# Designing a minibinder against C1QL

The target is C1QL from Autobranchia.

Target sequence: MFSKRLLMDENYYSLNNKIDNLTNRVEALEKENALLKHAPVAFLAELTKDVTLQNQIITFDSVKLNIGNAYFNVHGNFIAPVGGVYQFSVTACAQSNHYIVLELLVNARVVGKVLAGDTGYNECSSNSFLLQLSTGDDVYVQHKTVGDYLLAQPAAGLPTFAGVLLNVI

Starting binder: QSEEELEEEEREEWRNQNMPLLTGEQRSYKRYRAQKKANGDDDDEEEEEAKKVLEKFDDLFRRLEAGEFSEEFKKEIEEFIEYLQQ

Here is the predicted structure of the unmutated complex.
């Protein structure tokens, strides 16, 4: 039969083990909670000037939203501040009787395209892209060689580039 | 566990976060400069500034790889990125 002092010593070590276990669980939960409560990242930029040259990175110069400051309008790119799943959208507009193909790139690799064009009318077309990115991934829009008129007409709406962080991974 | 281990973990996590971000910024800047040159929109002053910017990237990468982690260094990186946005 243990003395009262020996029982108190066993309770002390048992409590310390429980404290260690709870501490580990709290740390794990805090990490999980931080992933779920990530700071918002979202941007929307519009293009205000026609682009008629080929091999152009499209600098969407008019920033309407830039939560997280991850879109750089001078360079025309988005840099992922955290790894996760993002949704991007690209809207291209083409002059009547012309067409344009824009490419979405991640770290210089084409991951998507949008085509706009119509006979008789100026026409805008949009595509959305879901991408898993790593921190520092560089996302941008380029016009290479297909088509030749990216039209920026305010009355019909402007070409746009937008993105939002859906989930941290 | 120990305070030393926690500080080392914090240092490594910060480096792992910032090294990729700085790499992305450098790639973006080089692409921006290449386009300006191809379009003929570049002059001697812009070329000299570009040289200094690229040298600054190299300096920051070297110091990051060496493990620099001071609050002064963190602020220096933030100010440089802010400068690039202008």
């Amino acid at each position: 039969m243990f003395s009262k002092r020996l029982l108190m010593d066993e309770n002390y070590y048992s409590l310390n083990n429980k404290i260690d276990n709870l501490t580990n669980r709290v740390e794990a939960l805090e990490k999980e909670n931080a992933l779920l409560k990530h700071a918002p990242v979202a941007f929307l930029a519009e293009l205000t000037k026609d682009v008629t040259l080929q091999n152009q990175i499209i600098t969407f110069d008019s920033v309407k939203l830039n939560i997280g400051n991850a879109y750089f309008n001078v360079h025309g790119n988005f840099i992922a501040p955290v790894g996760g799943v993002y949704q991007f959208s690209v809207t291209a507009c083409a002059q009547s009787n012309h067409y344009i193909v824009l490419e979405l790139l991640v770290n210089a690799r084409v991951v998507g395209k949008v085509l706009a064009g119509d006979t008789g009318y100026n026409e805008c077309s949009s595509n959305s892209f879901l991408l898993q990115l790593s921190t520092g991934d560089d996302v941008y829009v380029q016009h290479k060689t297909v088509g030749d008129y990216l039209l920026a007409q305010p009355a019909a709406g402007l070409p746009t580039f937008a993105g939002v962080l859906l989930n941290v991974i | 566990q120990s305070e030393e281990e926690l500080e080392e973990e914090e240092r490594e996590e910060w480096r792992n976060q910032n090294m990729p971000l700085l790499t992305g910024e450098q790639r973006s800047y080089k692409r921006y400069r290449a386009q300006k040159k191809a379009n003929g929109d570049d002059d001697d002053e812009e070329e000299e500034e570009a040289k200094k910017v690229l040298e600054k990237f190299d300096d920051l990468f070297r110091r990051l790889e060496a493990g620099e982690f001071s609050e002064e260094f963190k602020k220096e990186i933030e100010e440089f990125i802010e400068y690039l946005q202008q």

None of these binders has been made or tested, so all structures and outcomes are computed predictions.

## Round 1: Q17->W and E25->D

Q: How do Q17->W and E25->D affect the starting binder, our first template?

A: The variant ranks far lower, with no reliable predicted pose. In helix 1, Q17 hydrogen-bonds to the backbone of target P81, and E25 rests against target F72 and I79. Either tryptophan's bulk or aspartate's shorter reach could be responsible.

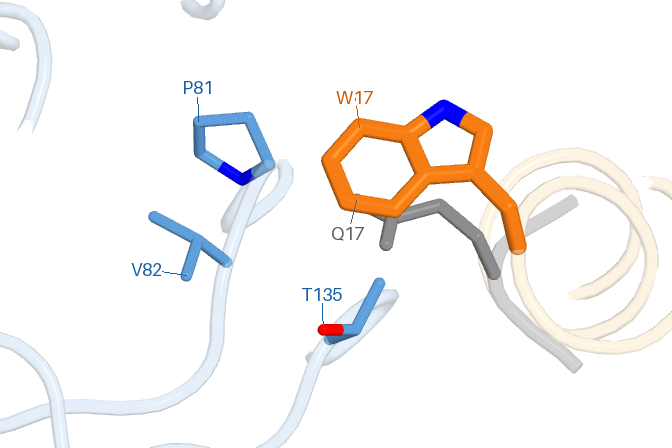
Q17->W beside target P81, V82 and T135, with the old side chain gray, the new one orange and target residues blue. Only one of the repeated predictions is pictured each time, with dashes for its possible hydrogen bonds; a bond that most other predictions lack is treated as absent in the text.

## Round 2: G24->P

Q: What does G24->P do in helix 1?

A: It ranks far lower. G24 only grazes target I79, G136 and D138, yet the variant cannot be placed with confidence. Proline lacks the backbone NH that a helix needs, so it may distort this one.

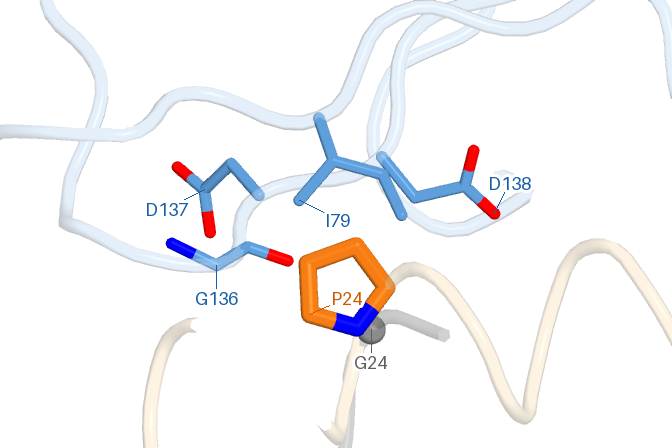
G24->P, overlaid on the template's pose, near target I79, G136 and D138.

## Round 3: Q35->L

Q: How does Q35->L, further along helix 1, fare?

A: It ranks far lower, and the pose becomes uncertain. Q35 lies against target strand residues Q56 and I57 and hydrogen-bonds to I57's backbone. Leucine's side chain cannot make that bond, which probably matters.

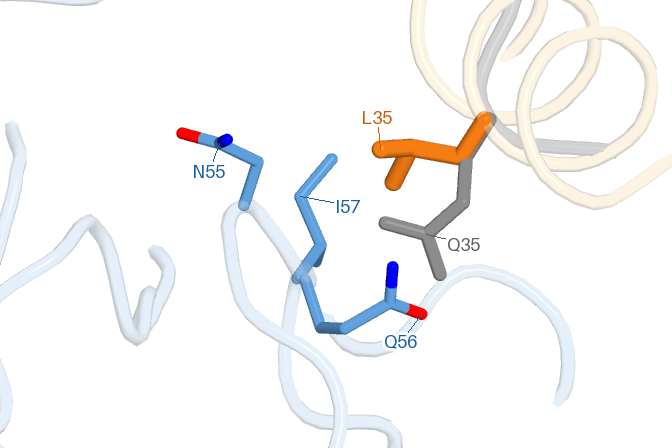
Q35->L, overlaid on the template's pose, near target N55, Q56 and I57.

## Round 4: L21->W and S28->D

Q: What follows from L21->W with S28->D?

A: The pair ranks far lower, without a dependable pose. In helix 1, L21 sits against target P81 and T135, while S28 hydrogen-bonds to target H75 and N77. Tryptophan may crowd the first site, or a charge may disturb the second.

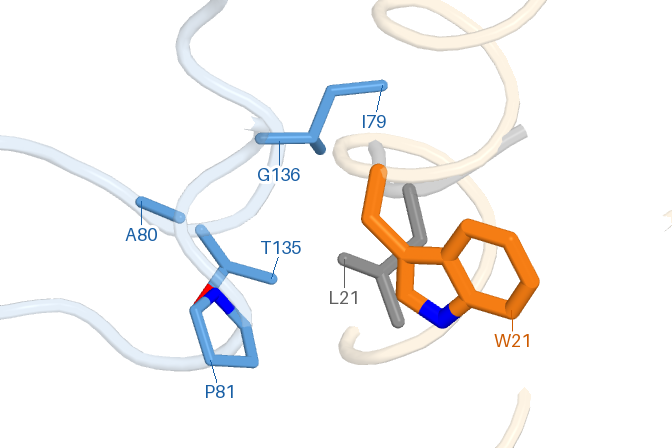
L21->W, overlaid on the template's pose, near target I79, P81 and T135.

## Round 5: G24->Q and E25->I

Q: Where do the neighbouring mutations G24->Q and E25->I rank?

A: Far lower, and no convincing pose emerges. G24's light contact with target I79, G136 and D138 may leave little room for a side chain. Branched isoleucine could also fit poorly where E25 meets target F72 and I79.

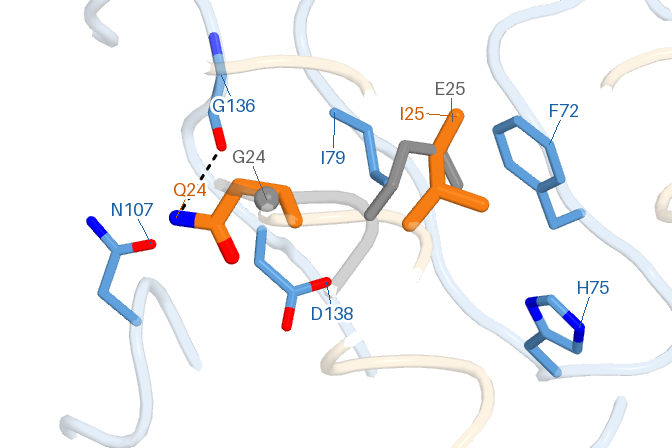
G24->Q and E25->I near target F72, I79, G136 and D138.

## Round 6: Q17->H and L21->M

Q: What happens with Q17->H and L21->M?

A: The design ranks far lower, its placement unresolved. Both original residues touch target P81. Histidine may miss Q17's backbone hydrogen bond, or flexible methionine may fit less snugly than leucine.

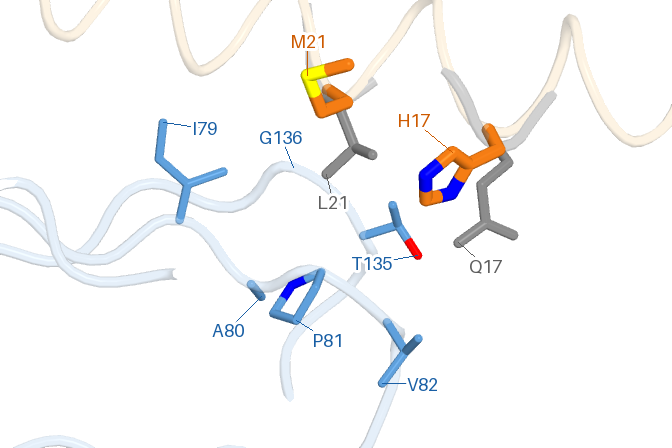
Q17->H and L21->M, overlaid on the template's pose, near target P81, V82 and T135.

## Round 7: V53->A and A66->E

Q: How do V53->A and A66->E in helix 2 compare with the template?

A: They rank higher, and this variant becomes the template. Neither position touches the target steadily, before or after. Elsewhere, the backbone of binder L84 gains a hydrogen bond to target H75. The helices may settle differently, but the mutated residues' contacts do not explain the gain.

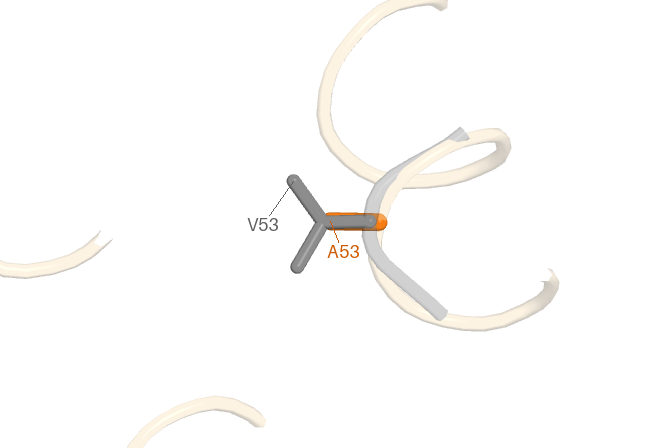
V53->A, with no target residue close enough to draw.

## Round 8: Y29->E

Q: What is the effect of Y29->E in helix 1?

A: The mutant ranks far lower and has no trustworthy pose. Y29 only brushes target H75 in this template, too little to explain the drop. Its ring may help support the binder's own fold.

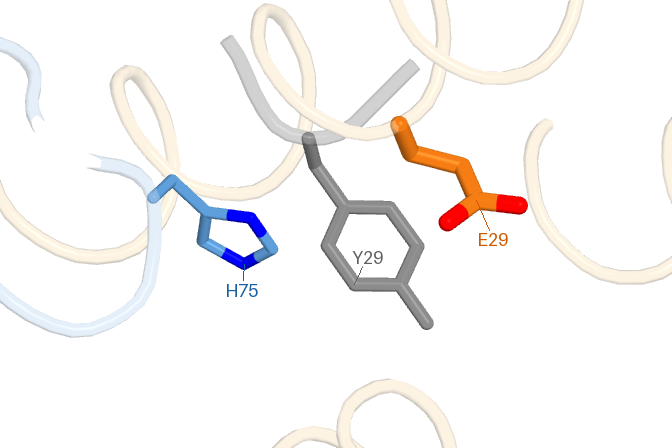
Y29->E beside target H75.

## Round 9: E25->F and D58->E

Q: What comes of pairing E25->F with D58->E?

A: The pair ranks higher and is carried forward. Like the glutamate, F25 contacts target F72 and I79, and an aromatic ring plausibly suits these hydrophobic partners better. Position 58 in helix 2 has no steady target contact either way, though its contribution cannot be excluded.

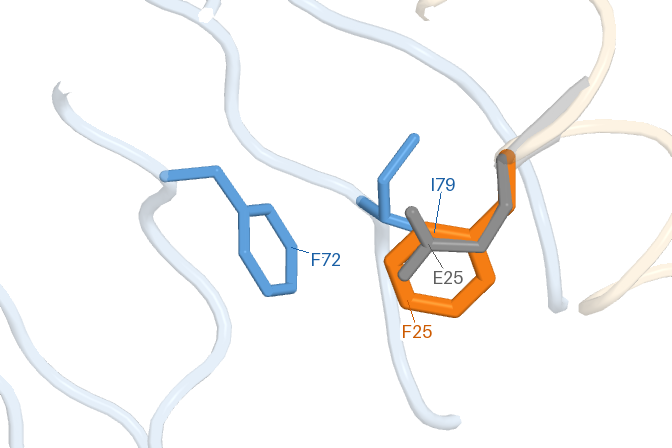
E25->F beside target F72 and I79.

## Round 10: E65->M and I81->L

Q: Where do E65->M in helix 2 and I81->L in helix 3 leave the design?

A: It ranks far lower, in a different pose. Position 65, previously without steady contact, now meets target A70, F72 and P81, while binder position 81 loses its faint touch on F72. The added hydrophobic surface may encourage a competing arrangement.

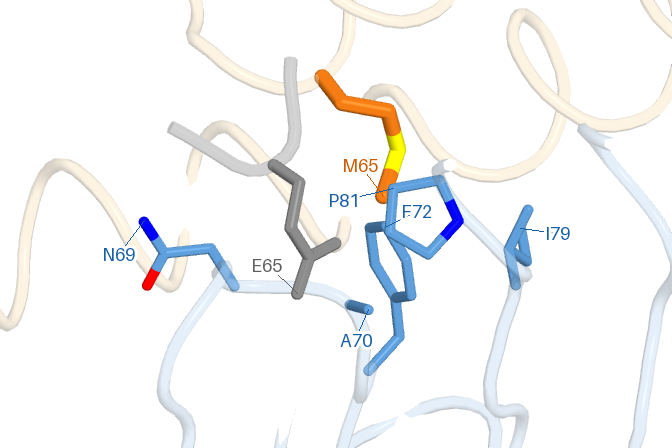
E65->M near target A70, F72 and P81, with the old binder overlaid on the variant's pose.

## Round 11: Q85->F

Q: What does Q85->F do at the end of helix 3?

A: It ranks higher and joins the template. Q85 lay against target F72, whereas F85 reaches both F72 and H75. This mutation acts alone, so the gain is its own, probably because the broad ring packs well against these aromatic loop residues.

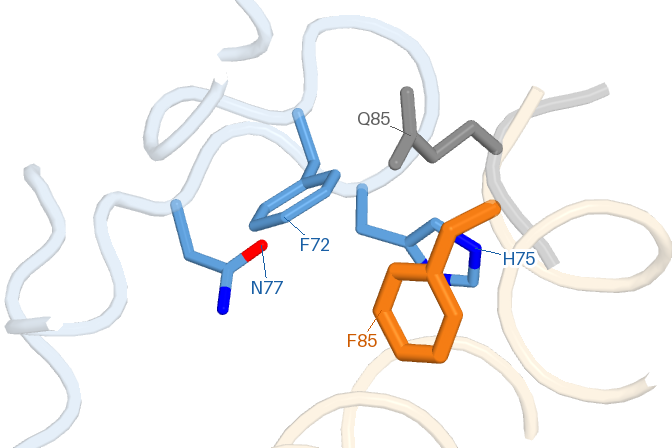
Q85->F near target F72, H75 and N77.

## Round 12: R31->L

Q: How does the template respond to R31->L in helix 1?

A: The variant ranks far lower. R31 lies along target strand residues I57 and Y140 and forms a salt bridge with D138. Leucine keeps only Y140, suggesting that arginine's reach and charge matter.

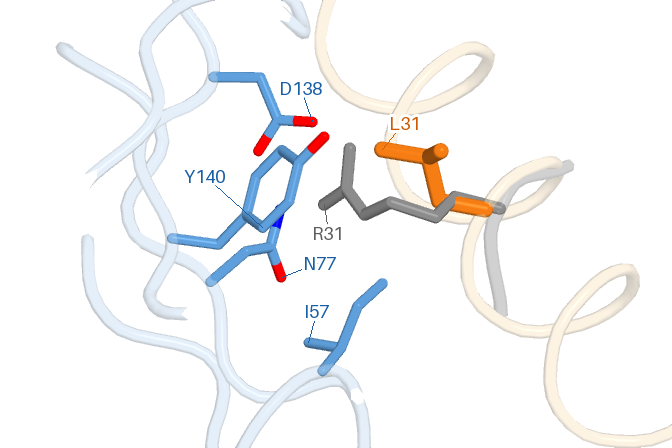
R31->L near target I57, D138 and Y140.

## Round 13: L84->K and F85->L

Q: How do L84->K and F85->L fare in helix 3?

A: Together they rank lower, though the same contacts persist. K84 keeps the backbone hydrogen bond to target H75, and L85 still touches F72 and H75. Leucine may cover those rings less fully, or lysine may be the cost.

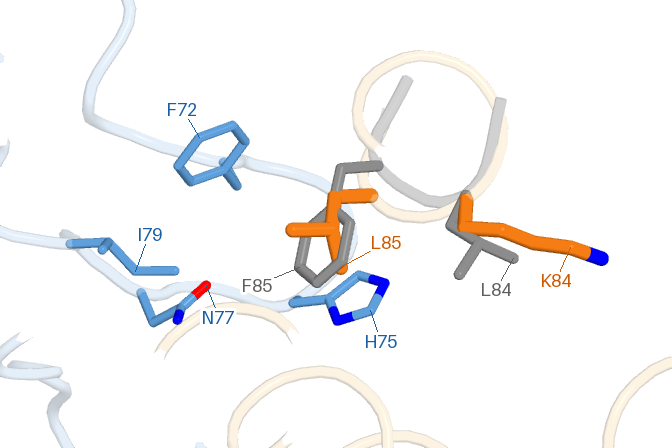
L84->K and F85->L near target F72, H75 and I79.

## Round 14: R31->K and Y32->K

Q: What results from R31->K with Y32->K?

A: The design ranks far lower, with no credible pose. Lysine keeps R31's charge but lacks its flat guanidinium group for engaging target D138 and Y140. The second lysine removes Y32's ring from target V74 and H75. Either loss could be enough.

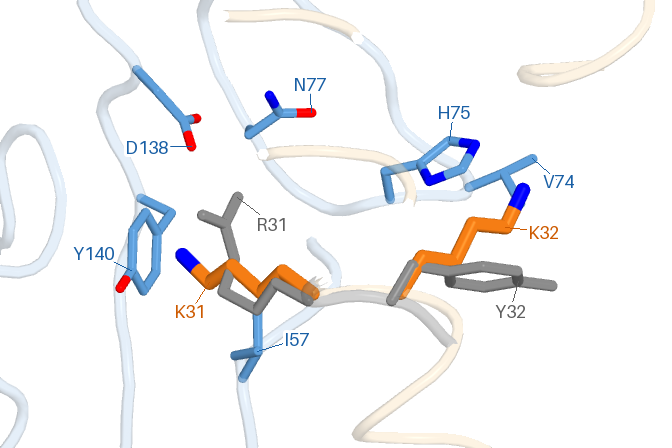
R31->K and Y32->K, overlaid on the template's pose, near target V74, H75, D138 and Y140.

## Round 15: Y32->R and F85->Q

Q: What do Y32->R and F85->Q do together?

A: They rank far lower. R32 keeps target H75 but loses V74, and Q85 keeps target F72 but loses H75. Reversing round 11 probably explains part of the drop, so the share due to R32 is unclear.

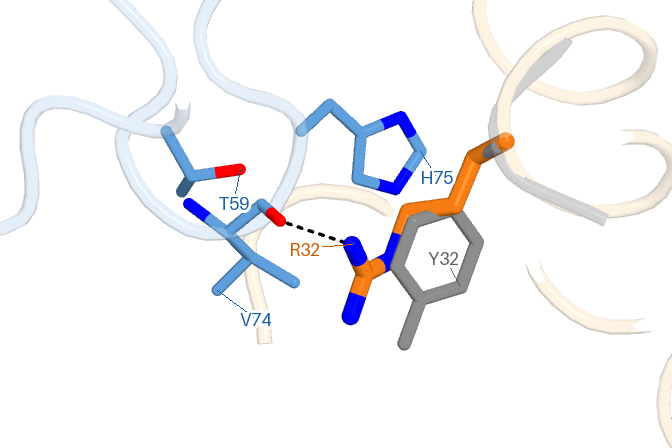
Y32->R near target T59, V74 and H75.

## Round 16: Q17->L and F25->R

Q: Where does Q17->L with F25->R rank?

A: Lower than the template. Q17 now only skims target T135, and L17 lightly touches T135 and P81. R25 still contacts target F72 and I79, but a charged group likely suits them less than phenylalanine. The two effects cannot be separated.

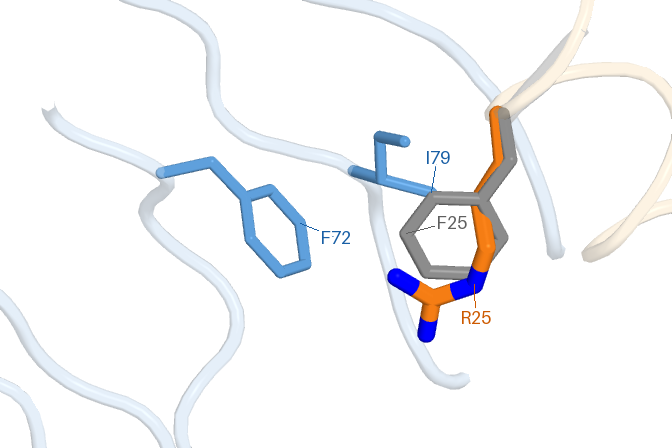
F25->R beside target F72 and I79.

## Round 17: R31->Y

Q: What happens with R31->Y?

A: It ranks far lower, and the pose is unreliable. Tyrosine offers a ring to target I57 and Y140 but, like leucine, cannot form the salt bridge with D138. With the lysine variant, this suggests a need for both arginine's charge and its shape.

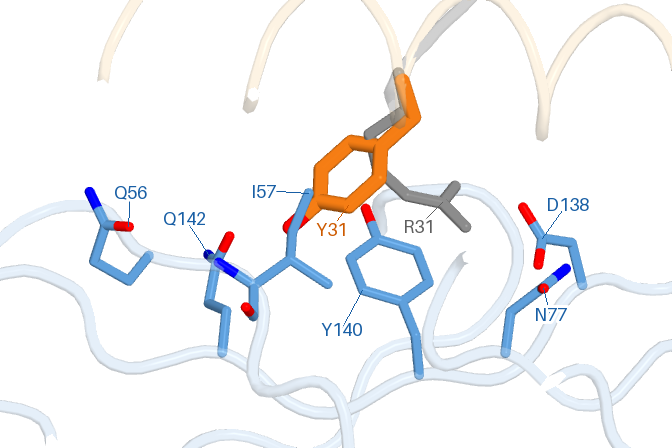
R31->Y, overlaid on the template's pose, near target I57, D138 and Y140.

## The resulting design

The best design comes from round 11 and carries E25->F, V53->A, D58->E, A66->E and Q85->F. It ranks far higher than the start, with a confidently predicted interface.

Final sequence: QSEEELEEEEREEWRNQNMPLLTGFQRSYKRYRAQKKANGDDDDEEEEEAKKALEKFEDLFRRLEEGEFSEEFKKEIEEFIEYLFQ

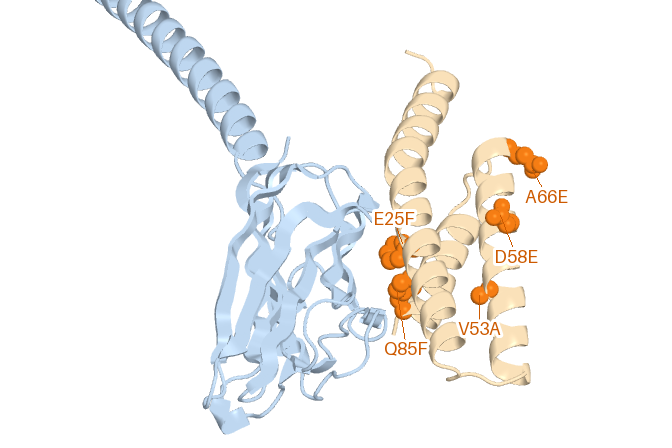
The whole final complex, with the target pale blue, the binder pale orange and side chains that differ from the start as orange spheres.

## What this target wants

The predictions favor aromatic side chains against the target's exposed loop and nearby I79: binder F85 on F72 and H75, F25 on F72 and I79, and Y32 on V74 and H75. Only the gain from F85 is shown in isolation.

On the target's strands, they favor binder R31, which pairs with D138 while lying along I57 and Y140, and Q35, which hydrogen-bonds to I57's backbone. Binder P20 and L21 rest on T135. Further hydrogen bonds link binder R27, S28, N39 and the L84 backbone to target N107, N77, Q56 and H75, respectively.

The predictions argue against replacing R31, putting proline at 24, glutamate at 29 or leucine at 35. Paired mutations also suggest keeping G24, L21 and S28, and being wary of a hydrophobic residue at 65, where methionine accompanies a changed pose.